Target, a DUF7079 domain-containing protein from Flavobacteriales: MKEEINIKERKPIWIVLSEFYLDTELQEHDFRYIAKIIINSPYSLEKVKEINVFEVFPVLQSNLLSVAGEWAGFNEEWLITEILSSLQNRNKLQELNIKAQFKIHKWMQKDYWEKIEQIYDQIKSGYH

Starting design, a 64-residue minibinder: SREERIRRVAERLARYTRLFREEVREDAAAGLGGEDEREAALREPLFLHLATAHIRELLRLASQ

Structure prediction before any mutation:
């Protein structure tokens, strides 16, 4: 059974994940912001990683393959439309292909996840 | 500016080069077999494509 997506809840996650795919390298303040958005969301960190792989990566990875890609930010309405279009009629073969492709590409964002996870864990353990 | 663009492209090339070298080192340390080895082999063409595209852009900018 397909997941029912609450767009209002999902949109902030899609937007912060899109920053992984900009031509501009993320900095410490970006990692803190992204970690806080994830923590304040209804999703676990594991779920957010799944959203990245299956929902954002298929739409945006091509921007990283272009030297002249987007560097300032993706248009939000365009991003939401493209993600929803990409999810339309998604089947198991497409999911397997996306997973295989992500394994080939994930090294390009590995350092970002390491920094975000560290900040996420720090906030969770000492948040008060 | 052209100088800012050159810096940005060079920094991105340097980051991808560092990340790819770390990935290759980790693959070698982990040992290889089956699907992991095949996936590792596909990362090199991806990196070479990215590096070539960035180097070509740097050369284009230098010729202006």
């Amino acid at each position: 059974m397909k997941e029912e997506i609450n767009i209002k809840e999902r949109k902030p996650i899609w937007i912060v994940l899109s920053e992984f795919y900009l031509d501009t390298e993320l900095q410490e303040h970006d990692f803190r912001y992204i970690a806080k958005i994830i923590i304040n969301s209804p999703y676990s960190l594991e779920k957010v990683k799944e959203i990245n792989v299956f929902e954002v990566f298929p739409v945006l990875q091509s921007n990283l393959l272009s030297v002249a890609g987007e560097w300032a930010g993706f248009n939000e309405e365009w991003l939401i439309t493209e993600i929803l279009s990409s999810l339309q009629n998604r089947n198991k073969l497409q999911e397997l292909n996306i997973k295989a492709q992500f394994k080939i590409h994930k090294w390009m964002q590995k350092d970002y996840w390491e920094k975000i996870e560290q900040i996420y864990d720090q906030i969770k353990s000492g948040y008060h | 500016s052209r100088e800012e663009r050159i810096r940005r492209v060079a920094e991105r090339l340097a980051r991808y080069t560092r990340l790819f070298r770390e990935e290759v080192r980790e693959d070698a340390a982990a040992g290889l077999g089956g699907e992991d080895e095949r996936e590792a082999a596909l990362r090199e063409p991806l990196f070479l494509h990215l590096a070539t595209a960035h180097i070509r852009e740097l050369l284009r900018l230098a010729s202006q």

The site on the target combined a helical stretch from Lys103 to Tyr112, the helical residues Leu64 and Leu65, and loops carrying Asp23, Glu25, Val67 and Trp71. The binder laid two helices against it. Every structure and binding outcome here was computed, not measured.

The first mutant was L50V, in the binder's second helix, where Leu50 had packed against the target's Leu65, Trp107 and Met108. Predicted binding improved greatly, and this became the baseline. Val50 kept Leu65 and Met108 but let go of Trp107. The shorter side chain may have let the helix settle more comfortably.

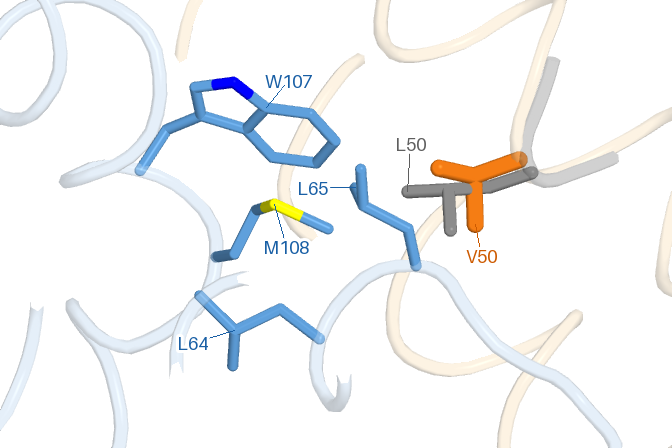
L50V beside the target's Leu65, Trp107 and Met108, with the old side chain gray, the new one orange and target residues blue. The close-ups each come from a single predicted structure, whose polar contacts are dashed; a bond that most other predictions lack is treated as absent in the text.

Next came R15M/Y16F/E39S. The binder's Arg15 and Glu39 had formed salt bridges with the target's Asp111 and Lys103, while Tyr16 hydrogen-bonded to the target's Leu64 backbone. Binding dropped sharply in the model, which found no reliable pose. Losing Arg15's charge and reach was a plausible cause, though the edits were not separated.

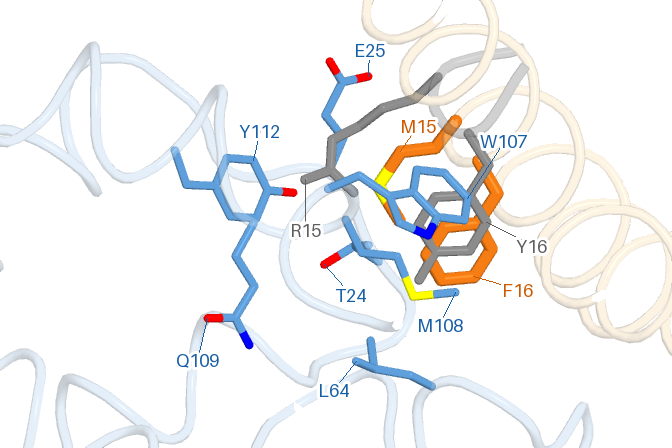
R15M and Y16F near the target's Glu25, Leu64, Met108 and Tyr112.

R5D/R15E/F47Y changed Arg15 again, along with Arg5, which bonded to the target's Val67 backbone, and Phe47, which lay against its Trp107. The mutant was predicted to underperform the baseline badly and could not be placed with confidence. A glutamate facing the target's acidic Glu25 and Asp111 would probably have been repelled.

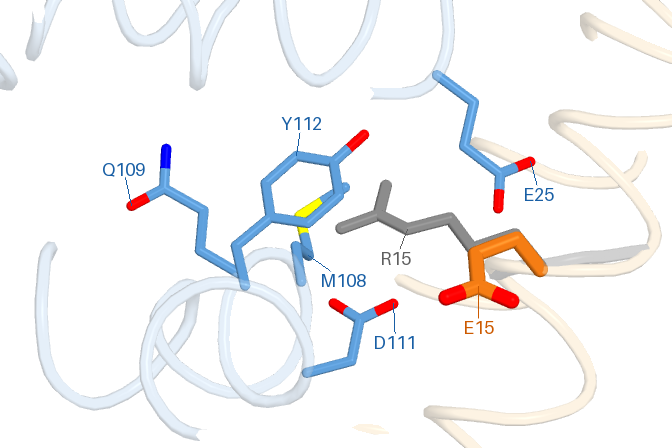
R15E, laid onto the baseline's pose, near the target's Glu25, Asp111 and Tyr112.

Y16R/E26Y/L46I replaced Tyr16, which rested on the target's Trp107 and Met108; Glu26, which paired with its Lys110; and Leu46, which nestled among its Leu65, Ile104, His105 and Trp107. The modelled grip was far looser, with no trustworthy pose. Putting a charge against a greasy patch, breaking a salt bridge and reshaping a packed side chain could each have contributed.

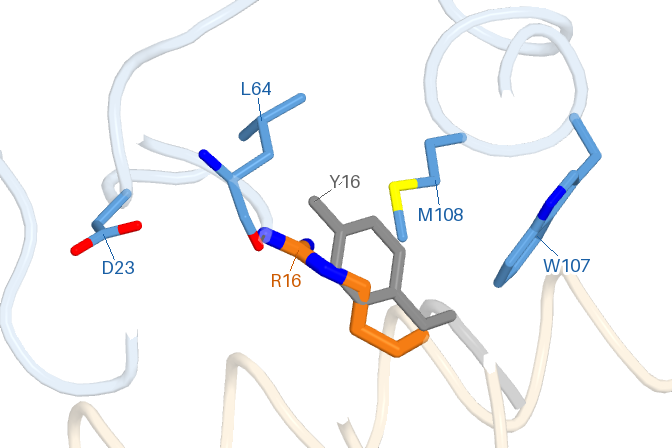
Y16R near the target's Asp23, Leu64, Trp107 and Met108.

E44D shortened a second-helix residue that had no steady contact with the target. It lowered predicted affinity steeply. Asp44 made no steady contact either, but the binder's Glu39 lost the target's Lys103, and Leu42 lost its Ile104. Aspartate suits helices less well than glutamate, so it may have disturbed this stretch.

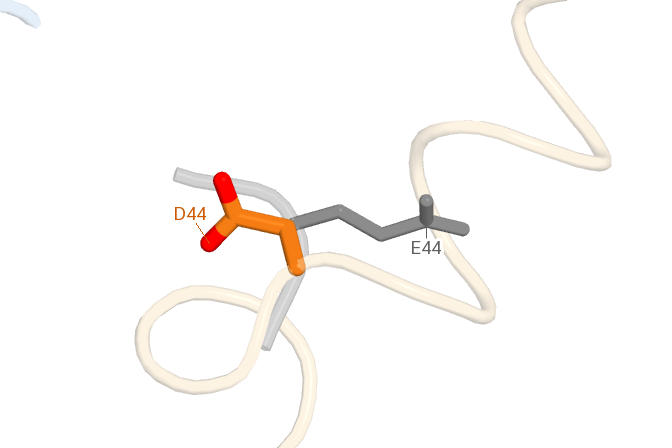
E44D, with no target residue close enough to draw.

R5E/E11S/V50I altered Arg5, the partner of the target's Val67 backbone; Glu11, which sat near the like-charged target Glu25; and Val50, which touched the target's Leu65 and Met108. Predicted binding held steady, so the baseline stayed. Ser11 hydrogen-bonded to Glu25, and Ile50 kept valine's contacts. Glu5 lost its hold, but the binder's Arg12 picked up the Val67 backbone, perhaps compensating.

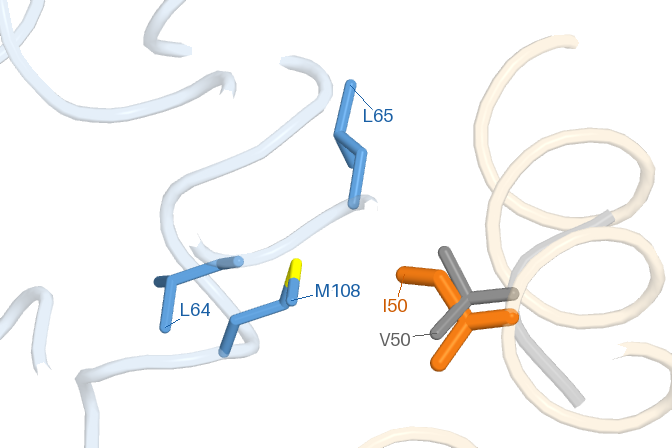
V50I beside the target's Leu64, Leu65 and Met108.

L19I changed a first-helix leucine that packed on the target's Trp107, Met108 and Asp111. Binding fell, according to the model. Ile19 kept only the first two, and the binder's Arg43 lost a hydrogen bond to the target's Lys103 backbone, although the binder's Glu35 gained a salt bridge to that lysine. Branching nearer the backbone probably fitted this spot less well.

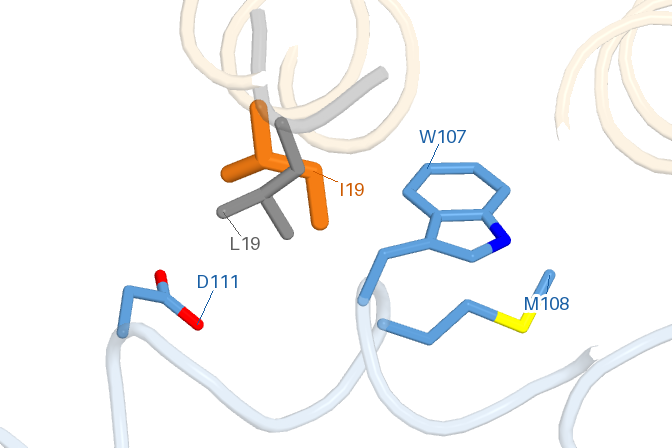
L19I against the target's Trp107, Met108 and Asp111.

E11Q/L42T/L46H neutralized the binder's Glu11, near the target's Glu25, and replaced both leucines that lay on the target's Ile104. It ranked far below the baseline in predicted binding and gave no dependable pose. Two more polar side chains on a hydrophobic surface were the likeliest trouble.

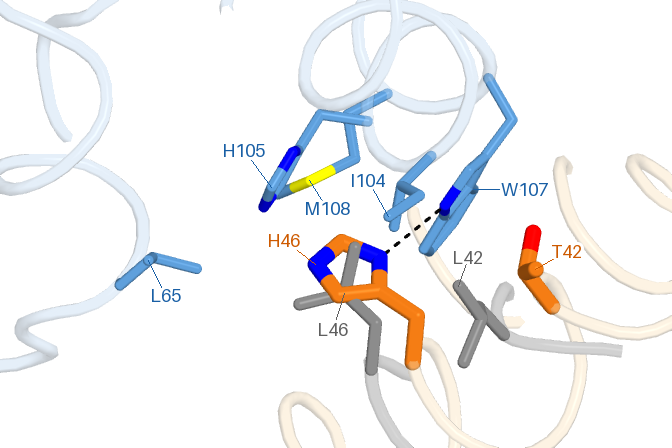
L46H and L42T around the target's Ile104, His105 and Trp107.

E39V removed the binder glutamate that formed a salt bridge with the target's Lys103. The computed grip was no tighter or looser, and the baseline was unchanged. Val39 packed against both Lys103 and the neighboring Ile104, suggesting that nonpolar contact could stand in for the charge pair.

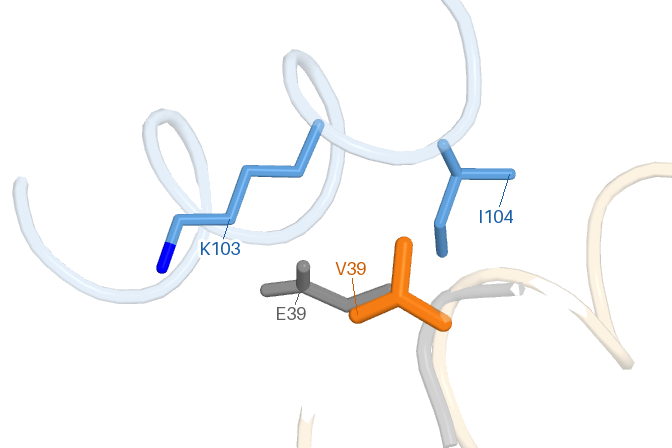
E39V beside the target's Lys103 and Ile104.

Y16F/L46S/A53L took away the hydroxyl of Tyr16, which bonded to the target's Leu64 backbone, shrank Leu46 beside the target's Ile104, and enlarged Ala53, which grazed its Val67. Predicted affinity ended far below the baseline. Phe16 still packed on the target's Trp107 and Met108, and Leu53 made only glancing contact. Ser46 traded leucine's packing for hydrogen bonds to the target's His105 and Trp107, probably a poor exchange.

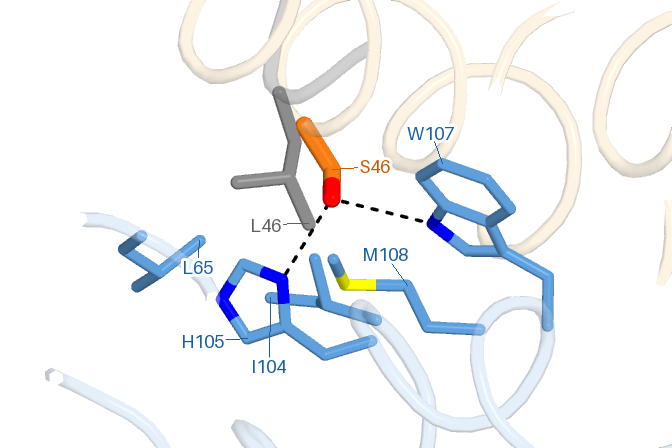
L46S among the target's Leu65, Ile104, His105 and Trp107.

R12W/L19N/F47L replaced two binder residues lying on the target's Trp107, Leu19 and Phe47. It also removed Arg12, which paired with the target's Asp23 and bonded to its backbone at Asn63, Leu64 and Ser66. Predicted binding deteriorated severely, leaving no credible pose. Tryptophan was unlikely to reproduce that polar network, and the other edits offered less hydrophobic surface.

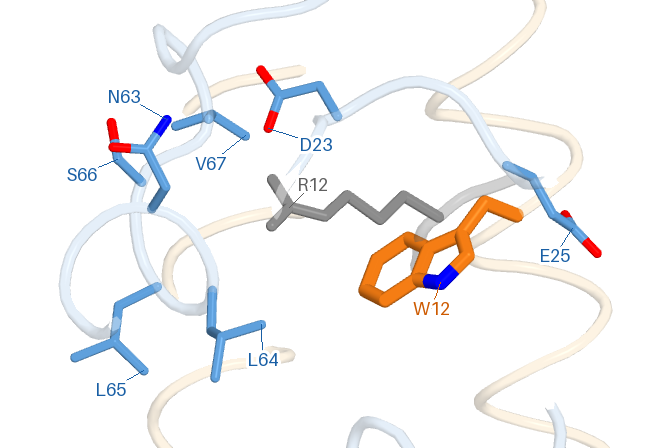
R12W, laid onto the baseline's pose, near the target's Asp23, Asn63, Leu64 and Ser66.

In E39Q/F47W/A53V, the outgoing residues had touched the target's Lys103, Trp107 and, faintly, Val67, respectively. Modelled binding stayed level, and the edits were not kept. Gln39 rested on Lys103 without a salt bridge, Trp47 still met Trp107, and Val53 only skimmed the target. The binder's His49 gained a bond to the target's Leu65 backbone. There seemed to be room for a larger ring at position 47.

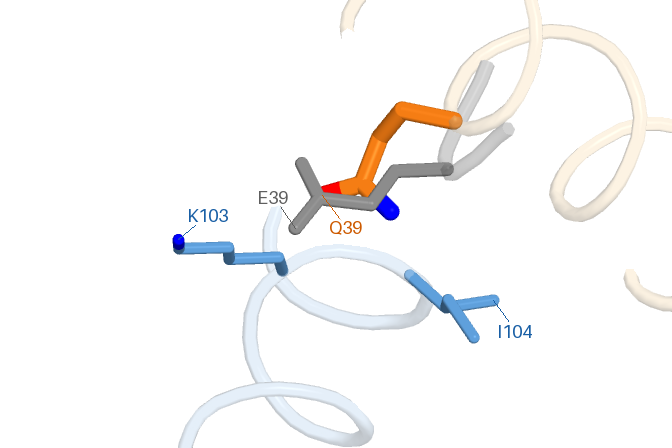
E39Q beside the target's Lys103 and Ile104.

R5A/R12P/E26Q removed three binder charges: Arg5 by the target's Val67, Arg12 by its Asp23 and Glu26 by its Lys110. The prediction put this mutant far behind the baseline. Ala5 lost contact, Gln26 hydrogen-bonded to Lys110, and Pro12 merely touched Asp23. Proline erased arginine's salt bridge and backbone bonds and may also have distorted the helix.

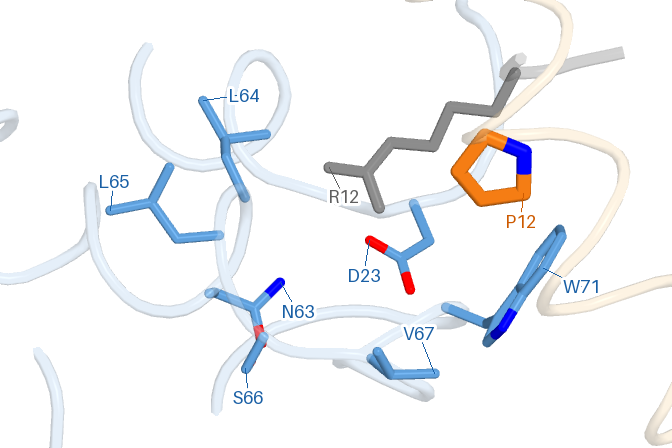
R12P near the target's Asp23, Leu64, Ser66 and Val67.

E11A/Y16F/E39V took out Glu11 beside the target's Glu25, the Tyr16 hydroxyl that bonded to its Leu64, and Glu39 opposite its Lys103. The predicted grip was tighter, and all three edits entered the baseline. Ala11 just brushed Glu25, Phe16 packed on the target's Leu64 and Met108, and Val39 reached its Lys103 and Ile104. E39V alone had been neutral, so less repulsion at 11 or a better nonpolar fit at 16 may have helped, though neither edit was tested alone.

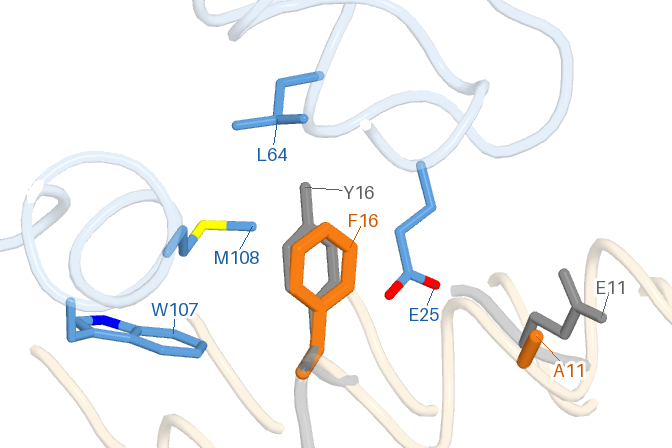
Y16F and E11A near the target's Glu25, Leu64, Trp107 and Met108.

V39Y enlarged the binder valine that now lay on the target's Lys103 and Ile104. It kept computed affinity at baseline, so valine stayed. Tyr39 also reached the target's Ala100, but extra contact at this edge of the site apparently counted for little.

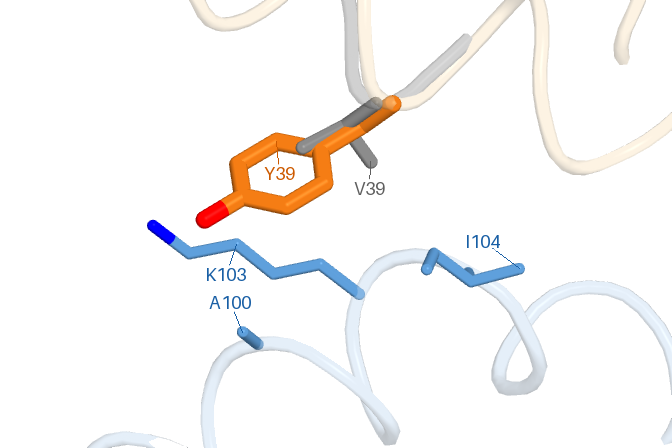
V39Y alongside the target's Ala100, Lys103 and Ile104.

R25A/D36E/P45R changed three binder residues, none of which steadily touched the target. Predicted binding improved, making this the new baseline. The replacements made no steady contact either. Elsewhere, the binder's Glu23 lost its salt bridge to the target's Lys110, Val39 lost the target's Ile104, and Arg43 neared the like-charged target Lys106. The contacts did not explain the gain, but all three new residues favor helices and may have steadied the fold.

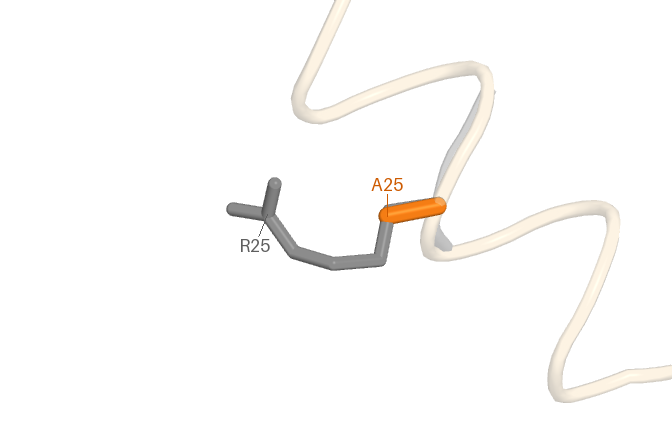
R25A, with no target residue near enough to be shown.

R5I/L19I/L46E edited Arg5 by the target's Val67, Leu19 on its Trp107 and Met108, and Leu46 between its Leu65 and Ile104. Binding plunged in the model. Ile5 lost contact, Ile19 kept leucine's partners, and Glu46 held only Ile104. A charge in that hydrophobic pocket was probably costly, though L19I had already hurt on its own.

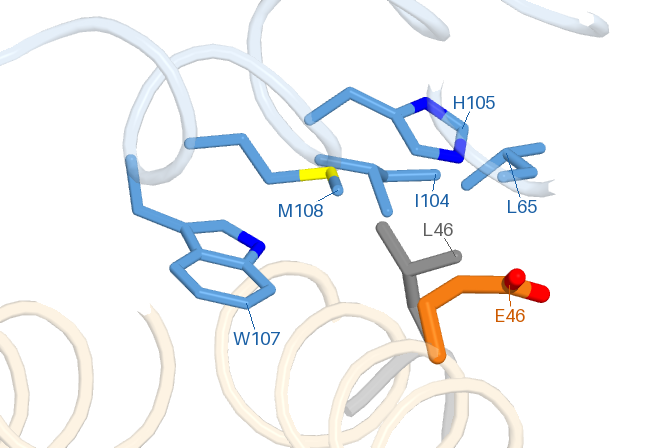
L46E among the target's Leu65, Ile104, His105 and Trp107.

V39I slightly lengthened the binder side chain resting on the target's Lys103. It matched the baseline in predicted binding and was not carried forward. Ile39 touched only the same lysine, consistent with a tolerant position.

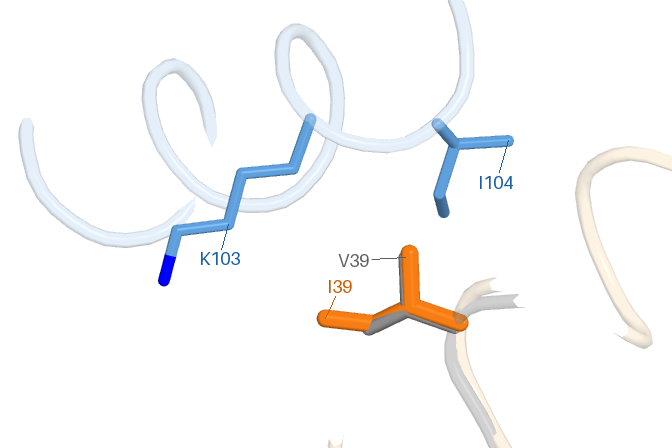
V39I next to the target's Lys103 and Ile104.

The best design overall carried E11A/Y16F/R25A/D36E/E39V/P45R/L50V. It had a confidently modelled interface and was predicted to bind far better than the start.

Final design: SREERIRRVAARLARFTRLFREEVAEDAAAGLGGEEERVAALRERLFLHVATAHIRELLRLASQ

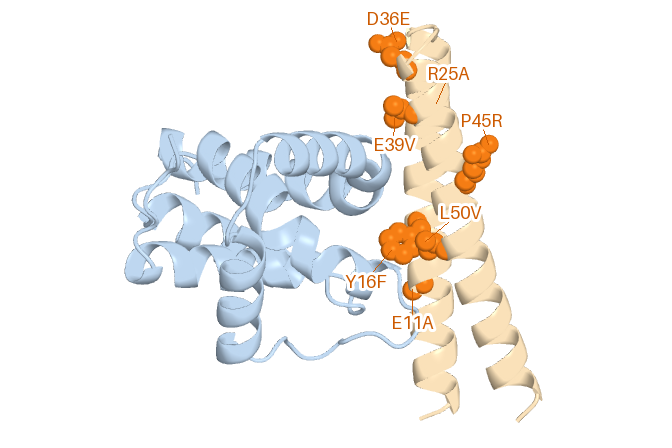
The final complex, with the target pale blue, the binder pale orange and side chains that differ from the start shown as orange spheres.

For this target, the predictions favor a hydrophobic center fitted around its Leu64, Leu65, Ile104, Trp107 and Met108. The binder supplied this with leucines at 19, 42 and 46, aromatic rings at 16, 20 and 47, and a compact valine at 50. Single edits supported valine over leucine at 50 and leucine over isoleucine at 19. Every mutant that replaced Leu46 fared much worse, although each carried other edits too.

Around that center, the predictions favor keeping the binder's Arg12 and Arg15 against the target's Asp23 and Asp111, and Glu26 against its Lys110, again on evidence from combined edits. Binder position 39 accepted varied side chains, and a small uncharged residue suited position 11 opposite the target's Glu25. They argue against polar or charged residues in the hydrophobic center, proline at binder position 12 and aspartate at 44. Residues away from the interface mattered as well, and there the predictions leaned toward good helix formers.